Substitutions in a minibinder against ribonuclease H

Our target is a ribonuclease H from Gammaproteobacteria, from an enzyme family that cleaves the RNA in RNA-DNA hybrids.

The target sequence: MAAPSEVNQVISFDIYTDGGYFEKHDLGGWGSVIYQQDVESIRVSGWQKKTCSLEMELKASLNGLKQIEELLSKAMQTRPSLESSIACSTAQYSITLYTDSRILIEGLSQKIHLWRAKNWIHKSGNPVKFRCLWEQIEQLTLVNHVHWKWVKGHNGNRGNTLADGLARAAVINKLTSAHL

The starting binder, 70 residues long: NEEKKHIARQMENILEAARYGRLDLTRVAFDRFLLFNPEFFKNSKELKELYEEFKKEIEEIIKEKEKKEQ

Folding the sequences together gives this model.
């Protein structure tokens, strides 16, 4: 007799993010690439003047997380709640965000709790930069159960390479449009 | 088992949100945990008991936080 069906499947999302700052032009770029079941699904990118690498890394992550929130919100509108339907569907979601920024990993896992306890002020008396971005990223991470994973940049990872390319392309396109 | 580790991580996220006073986010995270893990309800007496204990712990944390904030 055949084993019971393997209908309990995990639907995986992998978010690859990267941000960069081009000091010569005072321009930053960010990019995010989302894979669903190892198939590329979404690309988003942007640019910003008067910024820094940290802000671009944060924006890459935030915008990638917003895409996931939109997908999940849409999926939930088309699925009955567990209370109204004990499911014929047994899908489980798994969401991982990849970054090559140790600052983001440490910020979300450890420092954000310390910052909150000190009302977002460093011991120096200076405010912690980008509080609003950090708080939005934390919110989306918590509600969607996102697992954060560090990766070494360009270490054979196609998603990270693509996100880096999107960040660079956003800046290049801005520069090219300015000359037209 | 990777599935059990994944579920445990999600439960830890919910407890963390509750302990840091993010109560509105705690409710959303809990609802999504249930939707993301529908097999959680299919199951053995053991899992049902675990769910009830987990739910009680969350409610106790929420109640203690709301009491202190009054």
């Amino acid at each position: 007799m055949a084993a019971p069906s393997e209908v309990n499947q995990v639907i995986s999302f992998d978010i690859y993010t990267d941000g960069g700052y081009f000091e010569k032009h005072d321009l930053g770029g960010w990019g995010s690439v989302i894979y669903q079941q190892d198939v590329e699904s979404i690309r988003v990118s942007g640019w910003q003047k008067k910024t820094c690498s940290l802000e671009m890394e944060l924006k890459a992550s935030l915008n990638g997380l917003k895409q996931i929130e939109e997908l999940l919100s849409k999926a939930m509108q088309t699925r009955p709640s567990l209370e109204s339907s004990i499911a014929c569907s047994t899908a489980q979601y798994s969401i991982t965000l990849y970054t090559d920024s140790r600052i983001l990993i440490e910020g979300l896992s450890q420092k954000i709790h310390l910052w909150r306890a000190k009302n977002w002020i460093h011991k120096s008396g200076n405010p912690v930069k980008f509080r609003c971005l950090w708080e939005q990223i934390e919110q989306l991470t918590l509600v969607n159960h996102v697992h954060w994973k560090w990766v070494k940049g360009h270490n054979g990872n196609r998603g990270n390479t693509l996100a880096d390319g999107l960040a660079r392309a956003a800046v290049i396109n801005k520069l090219t449009s300015a000359h037209l | 088992n990777e599935e059990k580790k994944h579920i445990a991580r999600q439960m830890e996220n919910i407890l963390e949100a509750a302990r840091y006073g993010r109560l509105d986010l705690t409710r959303v995270a809990f609802d999504r945990f249930l939707l993301f893990n529908p097999e959680f309800f299919k199951n053995s007496k053991e899992l049902k008991e675990l769910y009830e204990e987990f739910k009680k712990e969350i409610e106790e944390i929420i109640k203690e936080k709301e009491k202190k904030e009054q």

The site spans target helices bearing M76, L82, R116 and E138, and a strand around Y93. All structures and effects here come from computation, and none from experiment.

Names like Y93 always mean target residues, while binder residues go by position. Each variant is built on the best design so far, the parent, and compared with it.

Variant 1. We begin with R to Y at position 22, in a loop, where arginine forms a salt bridge with E138 but lies near the positive R116. Once tyrosine is in the sequence, predicted affinity is much higher. It hydrogen bonds to E135, the binder resettles, and glutamate 16 pairs with R116. Relief of charge repulsion probably contributes. This becomes the parent.

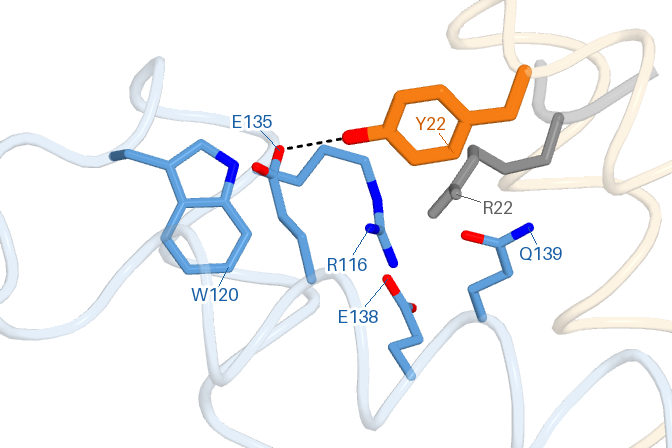
R to Y at position 22 near R116, E135 and E138, with the old side chain gray, the new one orange and target residues blue. Only one of the repeated predictions is pictured each time, with dashes for its possible hydrogen bonds; the text follows the consensus of the predictions, so the two can differ.

Variant 2. Next come Y to R at position 20, in the first helix against R116, and P to S at position 38, in a loop against Q92. The pair is expected to weaken binding greatly. The binder moves, arginine hydrogen bonds to H113, and serine finds no lasting partner. Another positive charge near R116 may be unwelcome, but either substitution could be responsible.

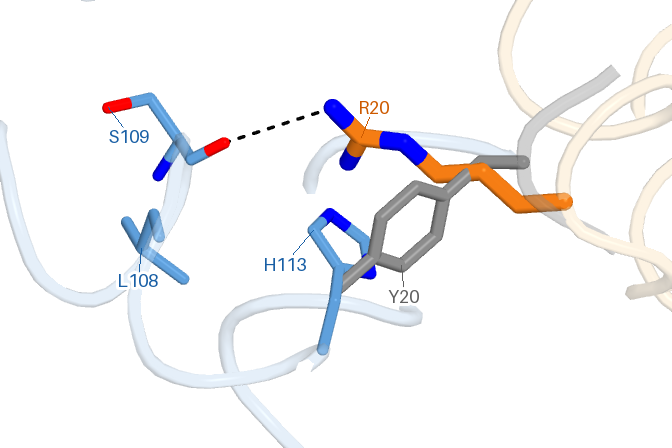
Y to R at position 20 near L108, S109 and H113, with the parent overlaid on the variant's pose.

Variant 3. The binder is changed by Y to M at position 20, beside R116, and E to Q at position 39, a loop residue touching V7 and Q92. What follows for predicted binding is impairment. Methionine still meets R116, but glutamine disengages, and tyrosine 22 loses its bond to E135. We cannot separate the two effects.

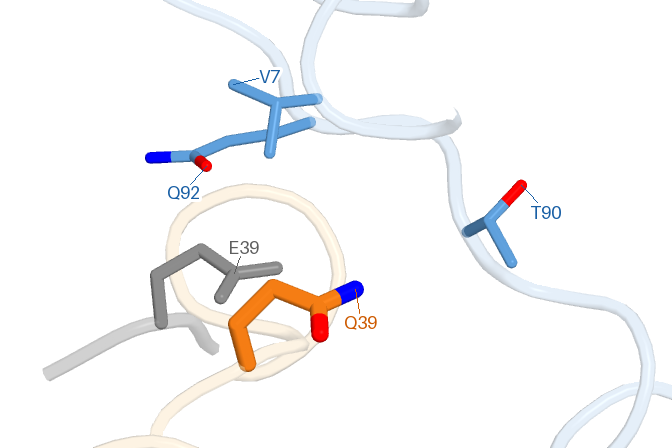
E to Q at position 39, with V7, T90 and Q92.

Variant 4. In the second helix we have L to K at position 25 and A to G at position 29. Leucine rests on Q139 and V143, while alanine touches V143 and bonds through its backbone to H145. With both substitutions in, modelled affinity is higher. Lysine keeps leucine's partners, adds L140 and forms a salt bridge with E69; glycine only grazes V143. The binder repositions, bringing asparagine 13 against L142 and H145. Lysine's long stem and charged tip may suit this mixed surface, or glycine may allow a closer fit. Both carry forward.

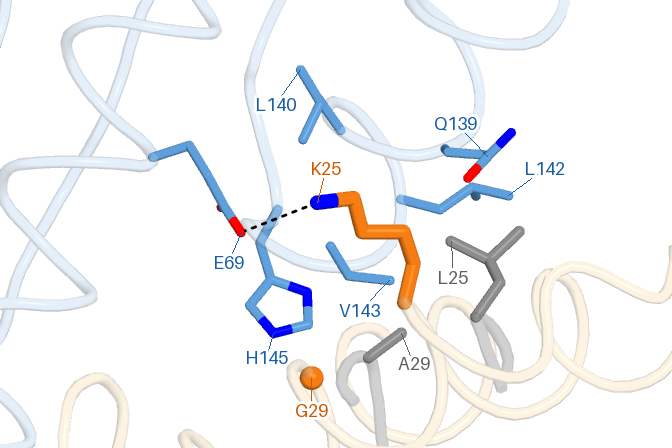
L to K at position 25 and A to G at position 29, with E69, Q139, L140, V143 and H145.

Variant 5. Now take E to L at position 16, where glutamate in the first helix lies against L142. This is expected to leave binding about as it is. Leucine touches the same residue, so extra hydrophobicity apparently buys little here. We keep the parent.

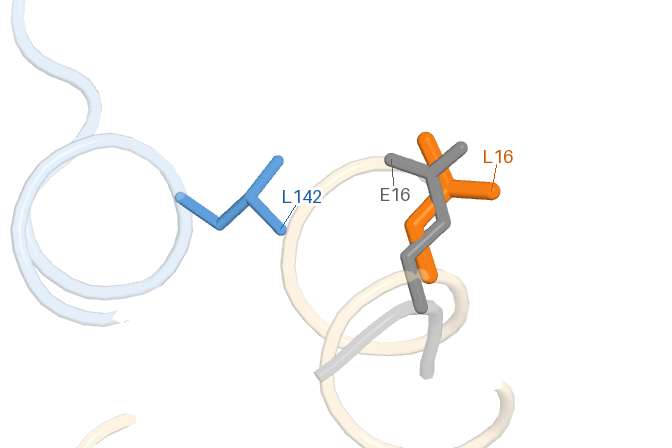
E to L at position 16, beside L142.

Variant 6. The binder is changed by L to Y at position 35, in the second helix. Leucine contacts M76, R79 and Y93, and shares a backbone hydrogen bond with Y93. The computed result is essentially no net effect. In an altered pose, tyrosine keeps M76, reaches L82, and hydrogen bonds to R79 and the A75 backbone. But it leaves Y93, and phenylalanine 36 loses contacts, so gains and losses seem to cancel. Leucine stays.

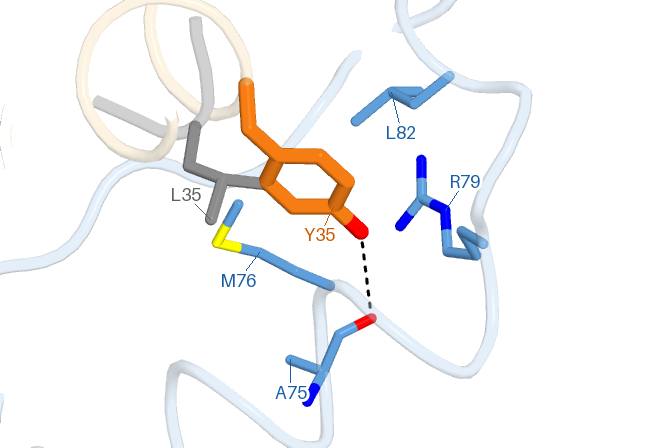
L to Y at position 35 near A75, M76, R79 and L82, with the parent overlaid on the variant's pose.

Variant 7. Here we have Q to S at position 10, in the first helix against H145, and F to I at position 40, a loop residue without a persistent target partner. Once these are in, predicted affinity is higher. Serine still touches H145, isoleucine also stays clear of the target, and lysine 25 loses its salt bridge. The contacts do not explain the gain, nor can we assign it to either substitution. This is the new parent.

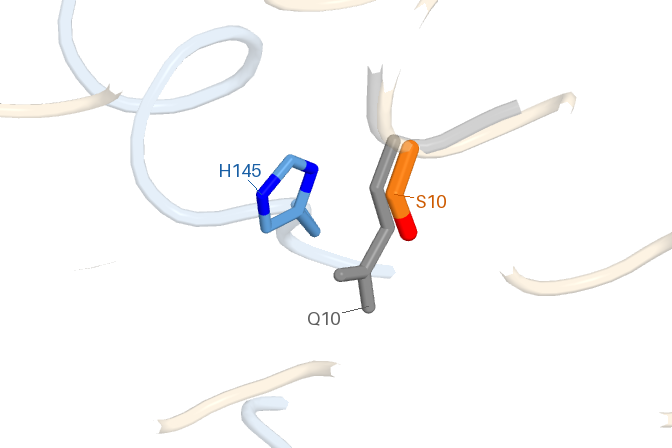
Q to S at position 10, beside H145.

Variant 8. Consider L to F at position 35, replacing the leucine against M76, R79 and Y93. It is expected to weaken binding. The binder shifts, and phenylalanine meets M76, R79 and L82 but gives up Y93, backbone bond included. Both aromatic rings thus leave the strand, and plausibly only tyrosine compensates, through its hydrogen bonds.

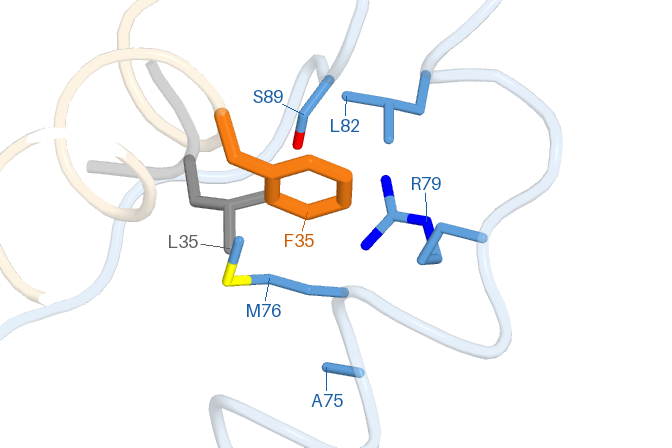
L to F at position 35 near M76, R79 and L82, with the parent overlaid on the variant's pose.

Variant 9. The binder is changed by Y to L at position 20, where tyrosine now hydrogen bonds to R116 and lies against R116, E138 and L142. What follows in the model is impaired binding. Leucine retains only a contact with R116, and position 35 parts from Y93. This lone substitution suggests that tyrosine's reach and hydroxyl matter, consistent with both earlier variants here.

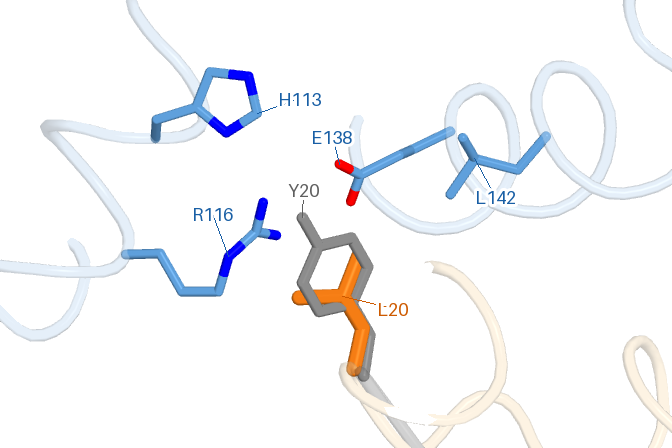
Y to L at position 20, with H113, R116, E138 and L142.

Variant 10. Next are E to T at position 3 and R to E at position 9, both in the first helix and neither in regular contact with the target. With the pair in place, computed affinity is lower. Threonine brushes Q92 and glutamate brushes H145, while asparagine 13 loses its bond to H145 and isoleucine 14 leaves V143. The cost may be indirect, and could come from either substitution.

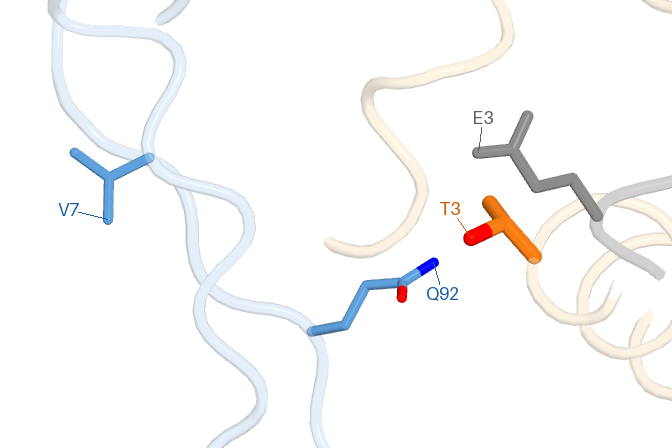
E to T at position 3, with V7 and Q92.

Variant 11. Take K to V at position 42, a loop lysine that only skims V7. This is expected to leave binding roughly unchanged. Valine makes no lasting contact, and there was probably little to lose. The parent stays.

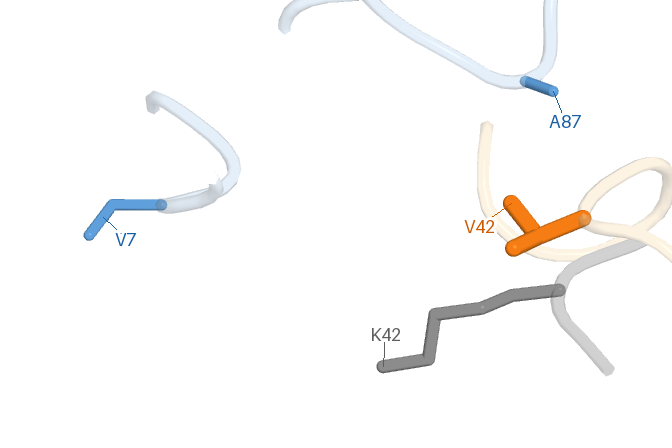
K to V at position 42, with V7 and A87.

Variant 12. The binder is changed by N to Y at position 13 and E to K at position 16. Both original residues touch L142, and asparagine also hydrogen bonds to H145. What follows for predicted binding is severe impairment. The new side chains reach the same partners, but that hydrogen bond disappears, and serine 10 leaves H145. Tyrosine may be too bulky, or lysine's charge unfavorable; this variant cannot tell us which.

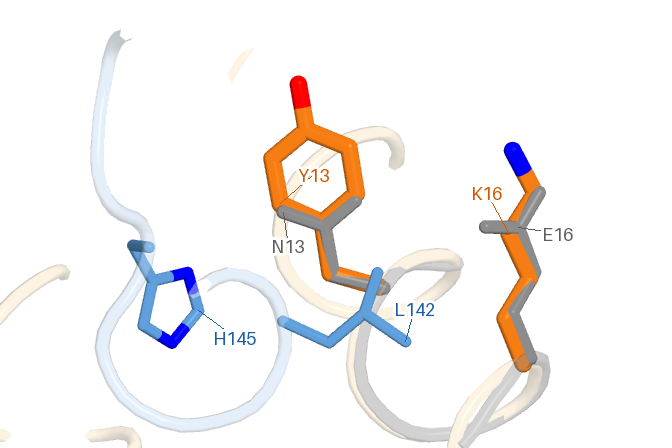
N to Y at position 13 and E to K at position 16, with L142 and H145.

Variant 13. Now comes L to K at position 34, where leucine in the second helix sits against L82. Once lysine is in, modelled affinity is lower. It scarcely reaches L82, the binder moves, and the backbone bond to Y93 is lost. A charged group is likely a poor replacement in a contact between two leucines.

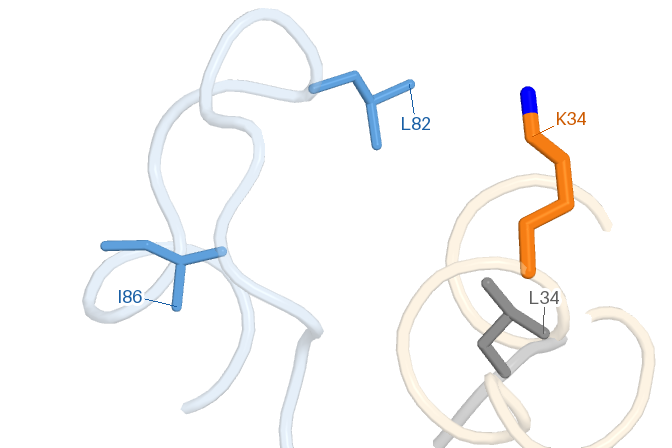
L to K at position 34, with L82 and I86.

Variant 14. We turn to Y to M at position 22, where tyrosine now hydrogen bonds to E138 and rests on E138 and Q139. This is expected to weaken binding sharply. Methionine only grazes R116 and Q139, and the binder is displaced. Since methionine is neutral too, tyrosine's advantage over arginine probably goes beyond removing a charge, to its ring and hydroxyl.

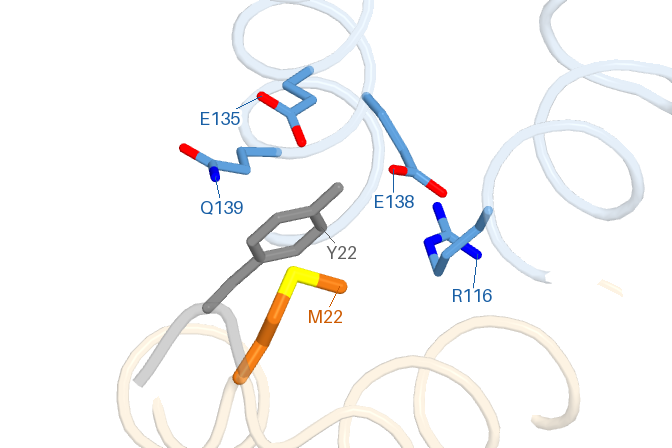
Y to M at position 22, with R116, E135, E138 and Q139.

Variant 15. The binder is changed by Y to M at position 51, in the third helix, with no regular target contact. The predicted consequence is weaker binding. Methionine brushes L82, and lysine 25 regains its salt bridge with E69. These contacts do not account for the loss; perhaps tyrosine supports the binder's own fold.

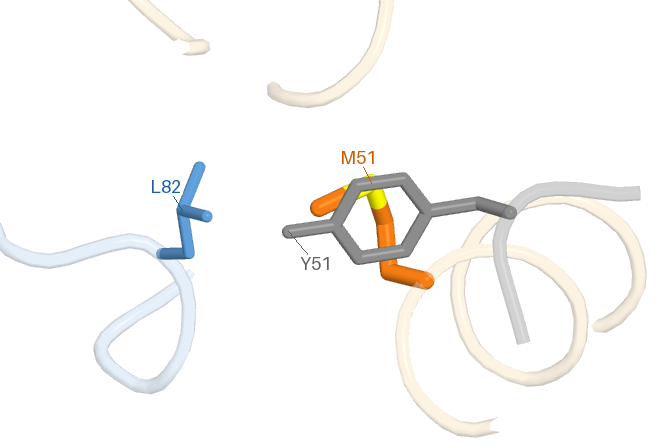
Y to M at position 51, near L82.

Variant 16. Next is E to D at position 16, shortening the side chain beside L142. With aspartate in the sequence, predicted affinity is about the same. It still touches L142; elsewhere, lysine 25 pairs with E69 and tyrosine 20 loses its bond to R116. As with leucine, the position seems tolerant. Glutamate stays.

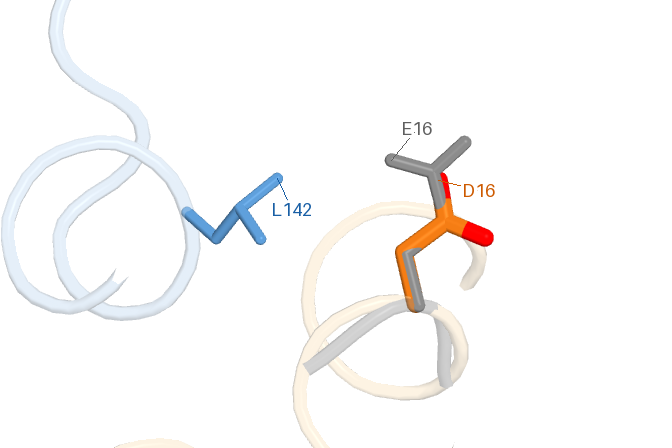
E to D at position 16, beside L142.

Variant 17. Consider F to Y at position 41, a loop residue lying against I86. It is expected to leave binding much as it is. Tyrosine exchanges I86 for a faint contact with A87, suggesting that this edge contributes little. We keep phenylalanine.

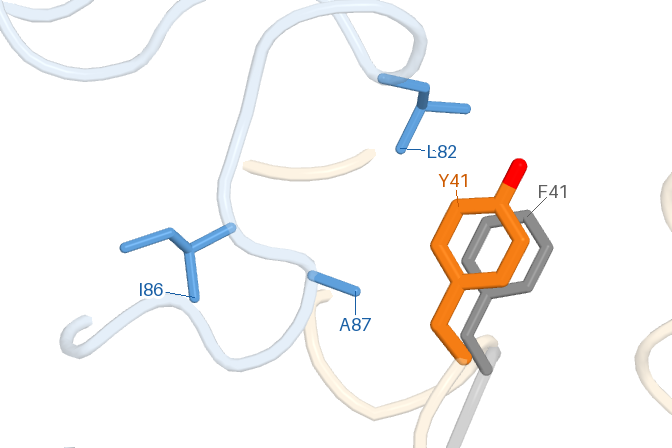
F to Y at position 41, with L82, I86 and A87.

Variant 18. The binder is changed by F to M at position 36, in the second helix. Phenylalanine nestles among L72, Y93, I95, N144 and H145, with a backbone hydrogen bond to Q92. What follows for computed binding is impairment. Methionine reaches only M76 and Y93, and the neighboring backbone bond to Y93 goes too. The broad ring probably fills this space better than a flexible chain.

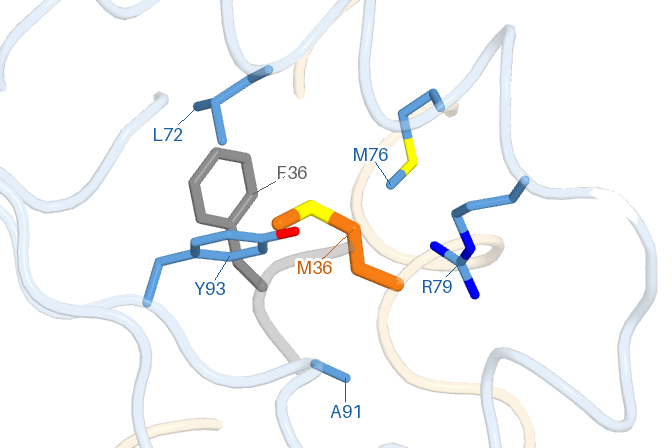
F to M at position 36 near L72, M76 and Y93, with the parent overlaid on the variant's pose.

The best design overall is variant 7, carrying Q to S at position 10, R to Y at 22, L to K at 25, A to G at 29 and F to I at 40. It is predicted to bind far better than the starting design, with a confidently modelled interface.

Its sequence: NEEKKHIARSMENILEAARYGYLDKTRVGFDRFLLFNPEIFKNSKELKELYEEFKKEIEEIIKEKEKKEQ

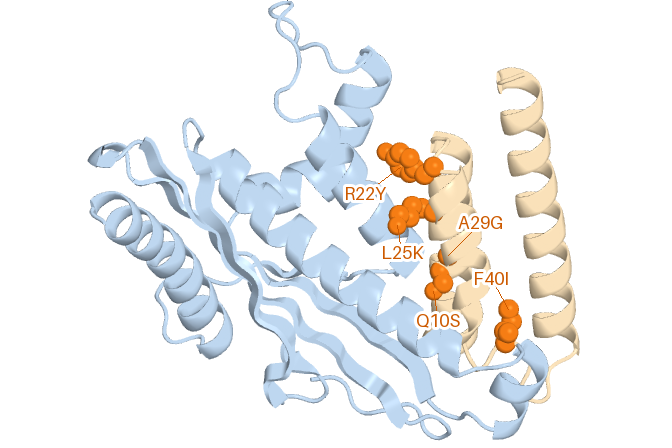
The whole final complex, with the target pale blue, the binder pale orange and side chains that differ from the start as orange spheres.

So what does this target want? The predictions favor tyrosines at positions 20 and 22, offering rings and hydrogen bonds to the polar patch of R116, E138 and Q139. They favor leucines at 34 and 35 and phenylalanine at 36, covering L82, M76, L72 and Y93, with backbone bonds to the target strand. Tyrosine is tolerated at 35.

Lysine 25 with glycine 29, and serine 10 with isoleucine 40, are favored as pairs, although the lysine's salt bridge comes and goes without tracking the outcomes. Asparagine 13 at H145 and arginine 32 at E69 also take part, but neither is tested alone. Positions 16, 41 and 42 allow some freedom.

The predictions argue against arginine at 22, lysine at 34, phenylalanine at 35, and tyrosine 13 combined with lysine 16. They also discourage trading the rings at 20, 22 and 36 for aliphatic side chains, and the same goes for position 51, even though its tyrosine makes no lasting contact with the target.